# A nanobody against a Halogranum output domain protein

The starting design is a 114-residue nanobody that meets its target, a halobacterial output domain-containing protein from Halogranum, with all three CDR loops. All structures and binding effects described here are computed, and none has been measured.

Target: MNDEQANGRQSESLAPADRADAATATTVVLSYAPATERVATALSAESYRTYLCRTRRGPVAVGDEFEEFVSCGCGTTRDITLRVEDTVDGAVVTNETRFVFEPRDERGG

Starting design: QVQLVESGGGLVQVGGSLRLSCVVSGSDFSGNIIGWYRQAPGKRREMVADISADGKARYAGSVKGRFTISRDNAKKTSYLQMNNVKPEDTGVYYCRLLDIFAYWGQGTQVTVSS

The predicted pose of the binder on its target:
């Protein structure tokens, strides 16, 4: 078998969601609902991504859902749901993990 | 405003080759993962390949060994080289940039004919 992309490269023979992968996920893609502009604006704050790295540290799998909230200004919050859509290079959230967000249409469906 | 524009799609014969390009504007690009997804009619959009800022590539099993993703940070462009194409490679190909949010291009059609 070819030793393709050893150390930090991906291999088709690996299925991170099915393994106890101890490696850091360098990126985790999270879909969010409700998909409103105010929620998107709140998610774009660096402090929010830092918060997620602290509170969601540890193993994650595609399909995991988290009940969270975002600050919408004026001392108010909005409840949201985040779902793991993809993990890159590993499946463990650490301080080095970068979160990327995408909207999820939960209305009507 | 982040914009992604795919090009290079078209008709290609089974076993042939095609090169897709995705030009990004409105983003630094060089620090972000960029990738290619495809969607056949009636099917879910699926990952084809992506490439990290440091050049590490990831491929779907169905295309590994046949497709090669690359990036040119100076041109803010990603390329998808499609070799030995198969009928199941037919679909609309989208590029996707992972910034704070995921951004998508409009797509380019690839049709593999026998």
């Amino acid at each position: 078998m070819n030793d393709e992309q050893a150390n930090g490269r991906q291999s088709e023979s690996l299925a991170p969601a099915d393994r106890a992968d101890a490696a850091t996920a360098t990126t985790v893609v999270l879909s969010y609902a409700p998909a409103t502009e105010r929620v998107a604006t709140a998610l774009s704050a660096e402090s929010y991504r830092t918060y997620l790295c602290r509170t969601r540290r540890g193993p994650v799998a595609v399909g995991d859902e988290f009940e969270e909230f975002v600050s919408c200004g004026c001392g108010t919050t909005r409840d949201i749901t985040l779902r793991v859509e993809d993990t890159v290079d590993g499946a463990v959230v650490t301080n080095e993990t970068r979160f990327v967000f995408e909207p999820r249409d939960e209305r009507g469906g | 405003q982040v914009q992604l524009v795919e090009s290079g799609g078209g008709l290609v014969q089974v076993g042939g080759s095609l090169r897709l390009s995705c030009v990004v504007s409105g983003s630094d690009f060089s620090g972000n993962i960029i990738g290619w997804y495809r969607q056949a009619p009636g099917k879910r959009r699926e990952m084809v390949a992506d490439i990290s800022a440091d050049g590490k590539a990831r491929y779907a099993g169905s295309v590994k060994g046949r497709f090669t993703i690359s990036r040119d940070n100076a041109k803010k462009t990603s390329y998808l080289q499609m070799n030995n194409v198969k009928p199941e490679d037919t679909g609309v190909y989208y590029c996707r940039l992972l910034d704070i949010f995921a951004y998508w291009g409009q797509g380019t059609q690839v049709t593999v004919s026998s």

Numbering is sequential along each chain, not by an antibody scheme. In CDR3, the binder's I100 and A102 make backbone hydrogen bonds with the target's strand residue F101, while the binder's own F101 rests against the target's Y32, A40, S44 and F101. In CDR2, K56 and R58 form salt bridges with the target's D89 and D86. CDR1 reaches the target's T27, V88 and R98.

Every mutation is in the binder. Each design is made from, and compared with, the best so far, called the incumbent.

## Across the three loops

What happens with R to L at position 58 and F to I at position 101?

Result: The design underperforms badly in silico, with no reliable pose. It gives up both a salt bridge to the target's D86 and an aromatic ring, and either loss could be responsible.

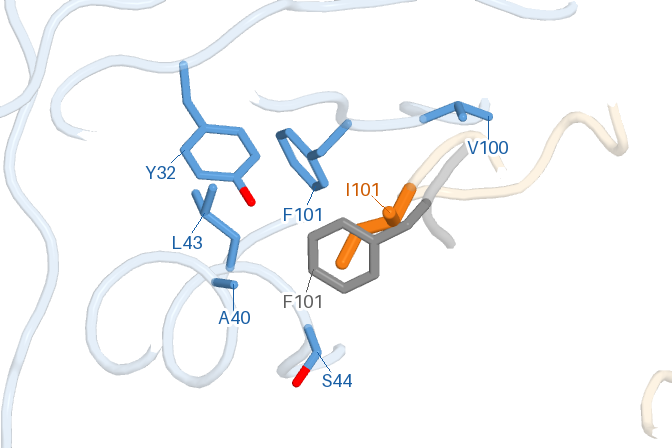
F to I at position 101, laid onto the earlier pose near the target's Y32, A40, S44 and F101, with the old side chain gray, the new orange and the target blue. Throughout, dashed lines are the polar contacts of just the one model drawn; some don't hold up in repeat predictions, and the text doesn't count them.

How about K to Y at position 56 and I to H at position 100?

Result: The pair is predicted to destabilize the complex. Tyrosine loses the salt bridge to the target's D89. Histidine trades contact with the target's R49 for packing on L43 and F101 and a hydrogen bond to the L43 backbone, apparently too little compensation.

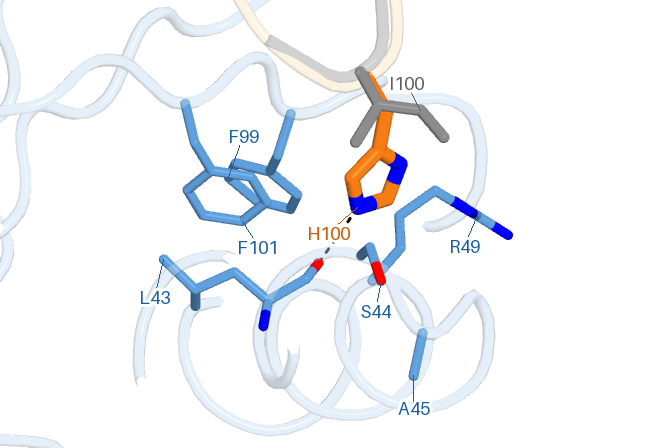
I to H at position 100, with the target's L43, S44, R49 and F101.

Does CDR1 take G to W at position 31 and N to H at position 32?

Result: A large destabilization is predicted, and the pose becomes uncertain. Both original residues hydrogen-bond to the target's R98. Tryptophan may crowd the loop or restrict a backbone that glycine leaves flexible, though histidine may share the blame.

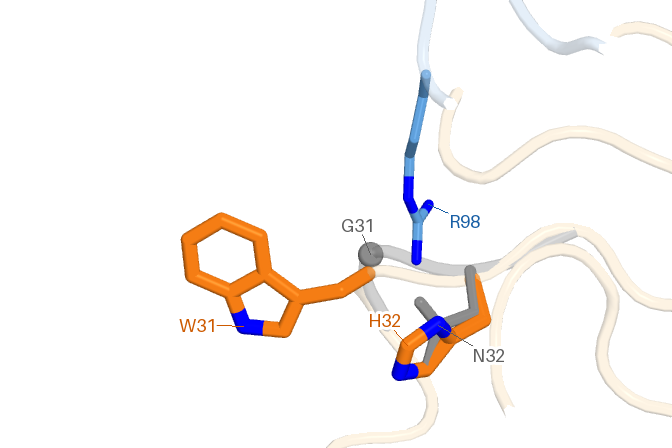
G to W at position 31 and N to H at position 32, laid onto the earlier pose beside the target's R98.

What of R to D at position 58 with Y to K at position 59?

Result: This design falls far below the incumbent in silico and has no dependable pose. The binder's Y59 has no lasting target contact to lose, so suspicion falls on position 58, where an acid replaces the partner of the target's acidic D86.

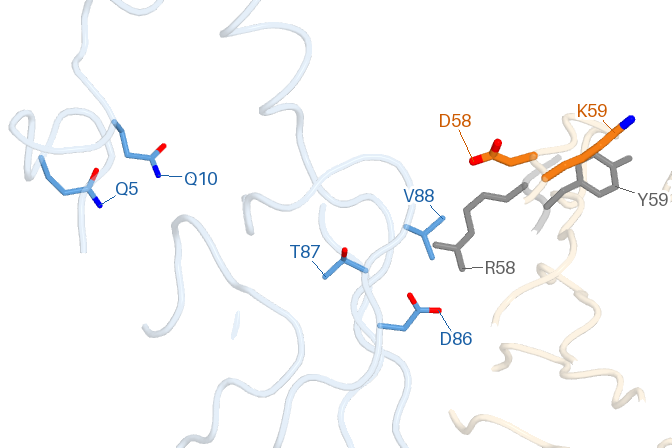
R to D at position 58 and Y to K at position 59, with the target's D86, T87 and V88.

How does CDR3 respond to I to L at position 100 and F to W at position 101?

Result: The design underperforms in silico. Leucine gains a backbone hydrogen bond to the target's R49, but neither new residue packs against the target's S44, and the binder's N32 loses its bond to the target's R98. The larger ring may fit less well.

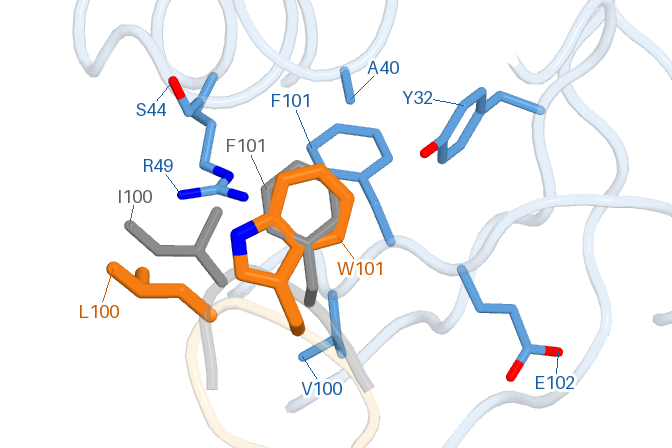
I to L at position 100 and F to W at position 101, with the target's Y32, A40, S44, R49 and F101.

## Around the target's R98 and R49

What follows from N to Y at position 32 and D to N at position 54?

Result: The pair is predicted to stabilize the complex, and this design becomes the incumbent. The binder's new Y32 lies against the target's R98, replacing a hydrogen bond. Aromatic rings pair well with arginine, a plausible source of the gain. Position 54 makes no lasting contact, although removing its charge could also help.

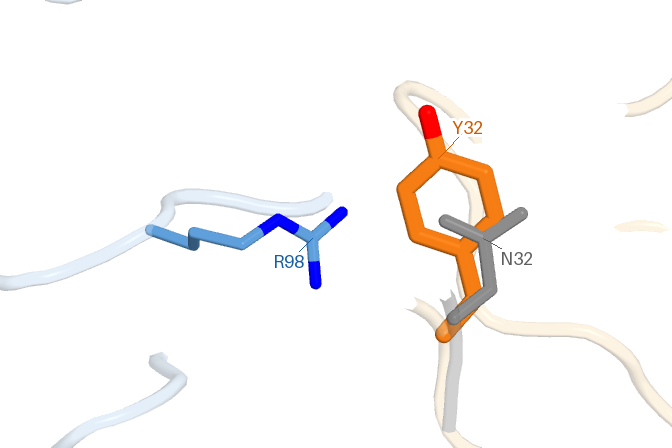
N to Y at position 32, beside the target's R98.

And I to E at position 100 with A to V at position 102?

Result: This design outperforms the incumbent in silico, so both mutations are kept. Glutamate forms a salt bridge with the target's R49, and valine adds packing on the target's E102. Both retain their backbone bonds to the target's F101. Meanwhile the binder's R96 switches its salt bridge from the target's E102 to D86, so the gain has several possible sources.

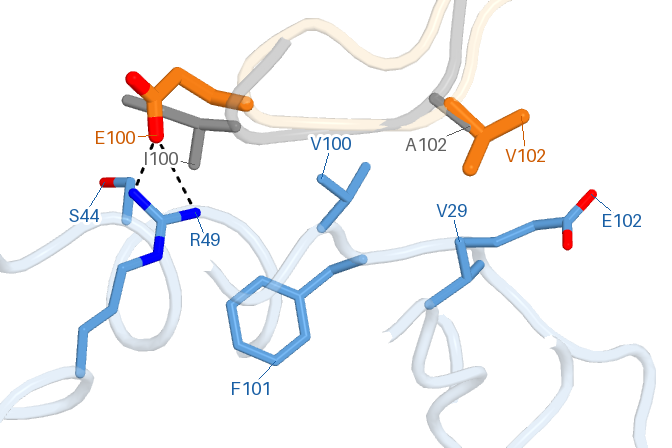
I to E at position 100 and A to V at position 102, with the target's R49, F101 and E102.

Where do L to F at position 98 and E to V at position 100 lead?

Result: They are predicted to destabilize the complex severely. Valine loses the interactions with the target's R49. Phenylalanine keeps leucine's contacts with the target's V29, V100 and R98, yet its bulk may shift the loop, since the binder's R96 reaches the target's E102 again.

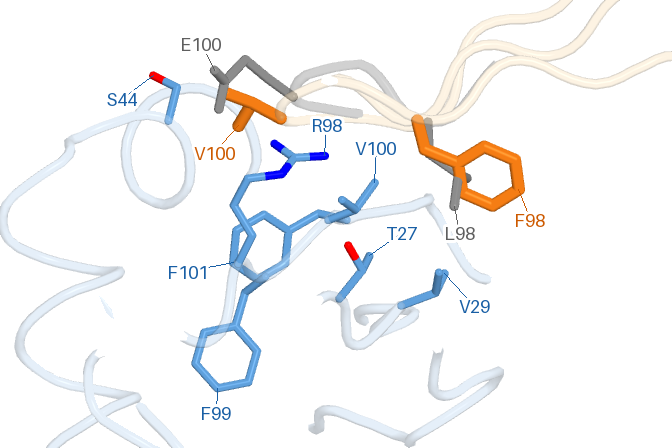
L to F at position 98 and E to V at position 100, with the target's V29, R98, V100 and F101.

## CDR3 against the helix and strand

What comes of R to Y at position 58 and F to D at position 101?

Result: The design underperforms by a wide margin in silico, and no trustworthy pose emerges. Tyrosine cannot supply a positive charge to the target's D86, while aspartate would bring a charge into a largely nonpolar site.

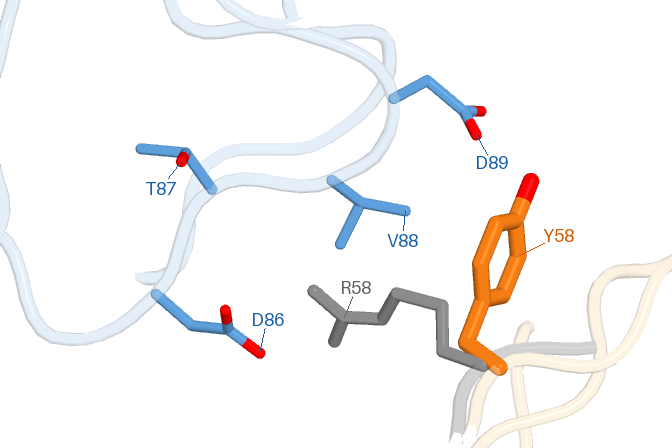
R to Y at position 58, laid onto the earlier pose near the target's D86, T87 and V88.

What about D to E at position 99 and E to I at position 100?

Result: The design performs about level with the incumbent in silico, and is not adopted. Position 99 keeps its backbone hydrogen bond to the target's R98. Isoleucine exchanges the salt bridge to the target's R49 for packing on S44. That bridge therefore seems replaceable, unless the longer acid at 99 masks its loss.

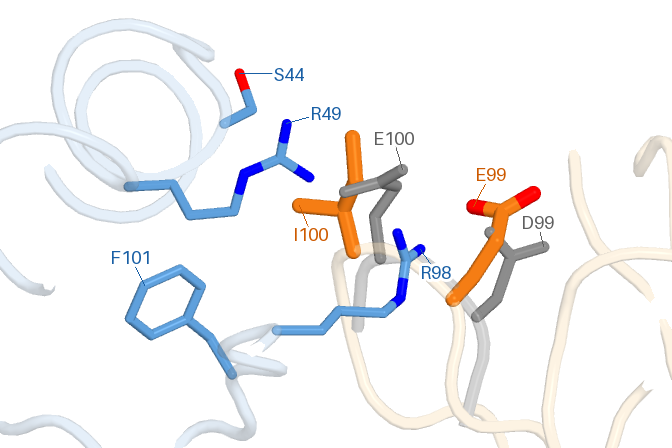
D to E at position 99 and E to I at position 100, with the target's S44, R49, R98 and F101.

How do D to T at position 99 and F to M at position 101 fare?

Result: Strong destabilization is predicted. Threonine loses the backbone bond and only grazes the target's R98 and V100. Methionine still meets the target's F101 but loses Y32, A40 and S44, suggesting that a flexible chain substitutes poorly for a flat ring.

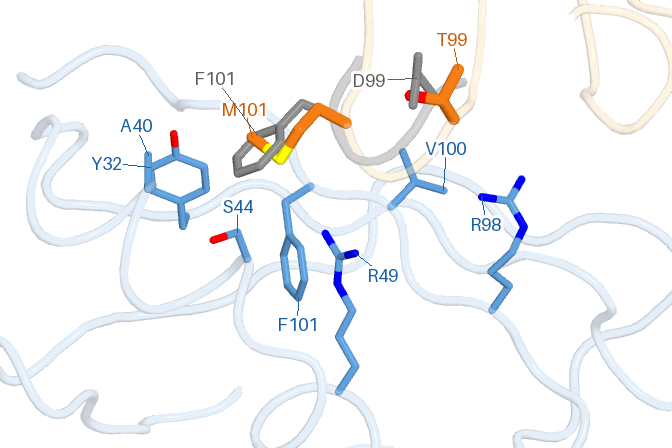
D to T at position 99 and F to M at position 101, with the target's Y32, A40, S44, R98 and F101.

And D to V at position 99 with F to V at position 101?

Result: In silico, this pair underperforms. Position 99 retains its backbone bond to the target's R98, but valine at 101 merely brushes the target's V100 and F101. It is probably too short to fill the ring's space.

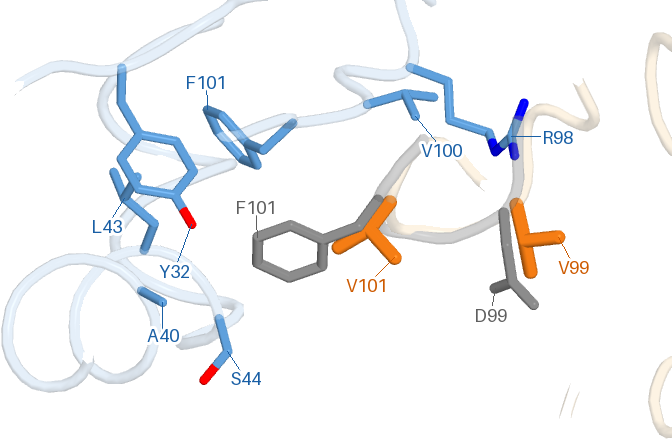
D to V at position 99 and F to V at position 101, with the target's Y32, A40, R98, V100 and F101.

## Along V88, D89 and the neighbouring strands

What is the effect of I to V at position 33 and A to T at position 57?

Result: The complex is predicted to be stabilized, and both mutations enter the incumbent. Valine keeps contact with the target's V88 but leaves T27, which the binder's L98 now touches. The smaller residue may let CDR3 settle closer. Position 57 has no lasting target contact, though an indirect contribution remains possible.

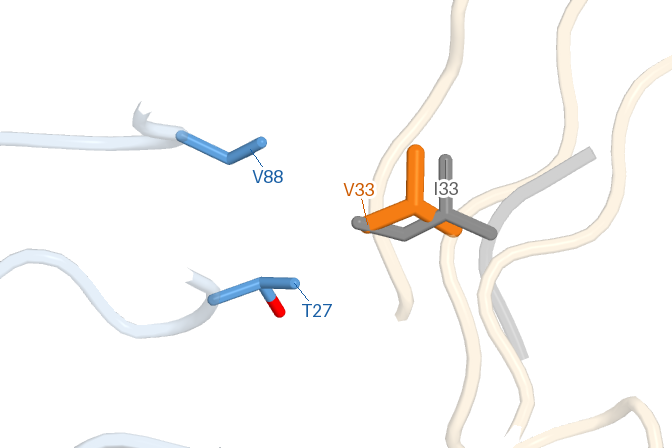
I to V at position 33, with the target's T27 and V88.

What do S to V at position 52 and K to G at position 56 do?

Result: They underperform heavily in silico. Valine, like serine, only skims the target's V88 and D89. Glycine loses what is by now a faint contact with D89, and the binder's F101 loses the target's S44. These small changes do not readily explain so large a drop.

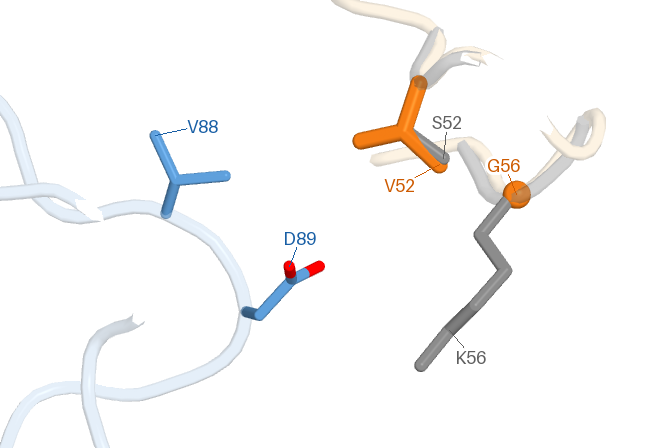
S to V at position 52 and K to G at position 56, with the old binder laid onto the new pose near the target's V88 and D89.

What if we make Y to N at position 32 and V to I at position 102?

Result: Destabilization is predicted. Isoleucine keeps valine's contacts, whereas asparagine hardly reaches the target's R98. The binder's G31 and N54 gain hydrogen bonds, but its R96 loses the bridge to the target's D86, and its L98 loses the target's T27 and R98. This is consistent with tyrosine helping to seat the loops.

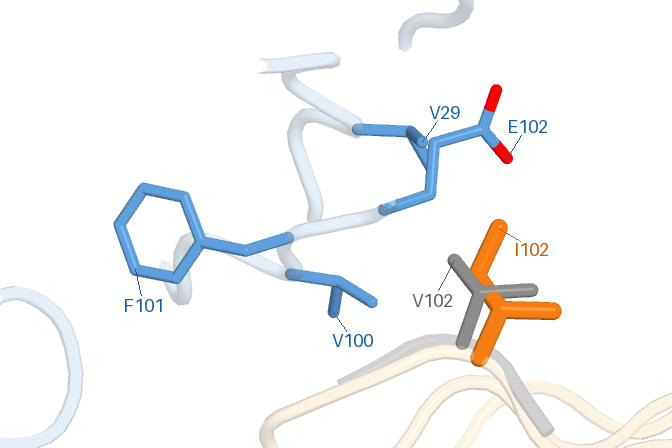
V to I at position 102, with the target's V29, V100, F101 and E102.

How about S to Q at position 52 and K to D at position 56?

Result: The design greatly underperforms the incumbent in silico. Glutamine gains a hydrogen bond to the target's D89, but aspartate sets a negative charge beside that same acid. The binder's V33 and F101 also lose the target's V88 and S44, respectively, so repulsion may be disturbing the wider fit.

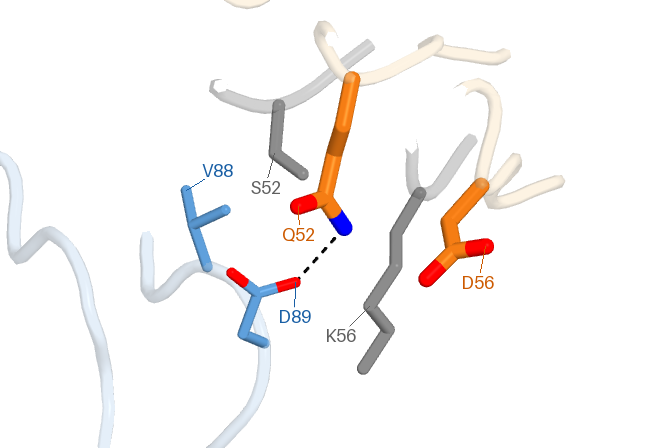
S to Q at position 52 and K to D at position 56, with the target's V88 and D89.

What happens when R to L at position 58 accompanies D to E at position 99?

Result: The mutations are predicted to destabilize the complex. Leucine loses both the salt bridge to the target's D86 and the hydrogen bond to its T87 backbone. Glutamate at 99 keeps its backbone bond and appeared earlier in a neutral pair, making the lost arginine the likelier cause.

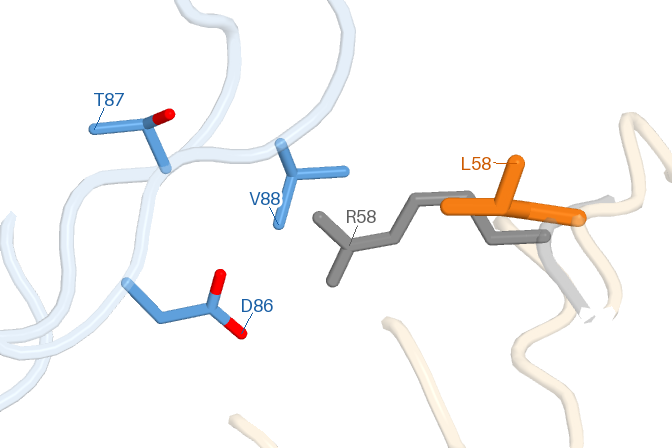
R to L at position 58, with the target's D86, T87 and V88.

And R to M at position 58 with F to Q at position 101?

Result: The design underperforms drastically in silico, without a credible pose. Methionine has much of arginine's length but no charge for the target's D86, and glutamine offers a polar amide where a ring sat.

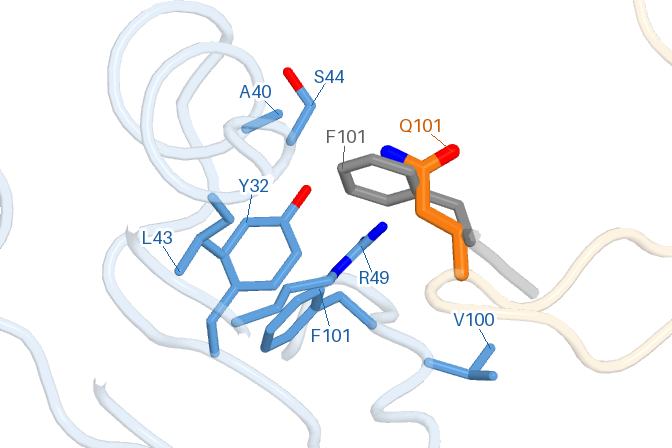
F to Q at position 101, laid onto the earlier pose near the target's Y32, A40, S44 and F101.

What of Y to R at position 32 and S to D at position 52?

Result: Predicted stability is essentially unchanged, and the incumbent stays. Arginine still packs against the target's R98 despite their matching charges. Aspartate sits near the target's D89, and the binder's V33 loses the target's V88. The contacts do not explain this tolerance, but they caution against treating every like-charge pair as costly.

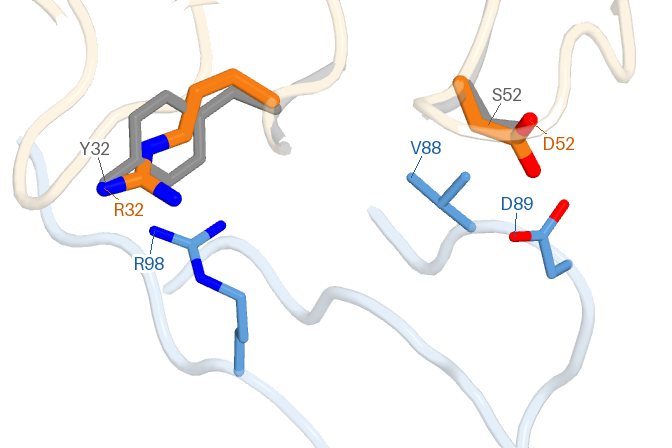
Y to R at position 32 and S to D at position 52, with the target's V88, D89 and R98.

## The whole interface

The best design carries N to Y at position 32, I to V at position 33, D to N at position 54, A to T at position 57, I to E at position 100 and A to V at position 102. It far outperforms the start in silico, and its interface is predicted with confidence.

Final design: QVQLVESGGGLVQVGGSLRLSCVVSGSDFSGYVIGWYRQAPGKRREMVADISANGKTRYAGSVKGRFTISRDNAKKTSYLQMNNVKPEDTGVYYCRLLDEFVYWGQGTQVTVSS

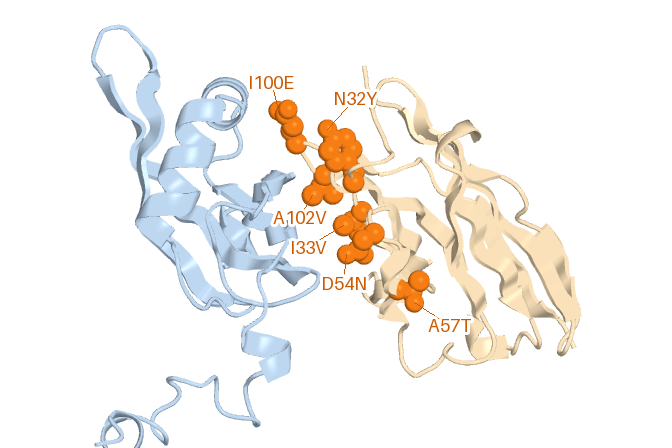
The final complex, with the target pale blue, the binder pale orange and side chains that differ from the start as orange spheres.

What does this target want from a binder? Because mutations came in pairs, single-position preferences are inferences. The predictions most consistently favor the binder's R58, for the target's D86 and T87 backbone, and the binder's F101, for the site formed by the target's Y32, A40, S44 and F101. Every design replacing either underperforms.

They also favor a CDR3 whose backbone bonds to the target's R98 and F101, with leucine at 98 against the target's T27, V29 and V100. Binder position 100 accepts glutamate for the target's R49 or, alongside glutamate at 99, isoleucine for S44. Valine at 102 packs on the target's E102. In CDR1, the predictions favor a side chain at 32 that can lie against the target's R98, such as tyrosine, and a compact valine at 33 beside the target's V88.

The predictions argue against removing the binder's K56 or making it acidic, and cast doubt on large rings at 31 and 98. Above all, they disfavor giving up the positive charge at 58 or putting a smaller, larger or polar side chain at 101.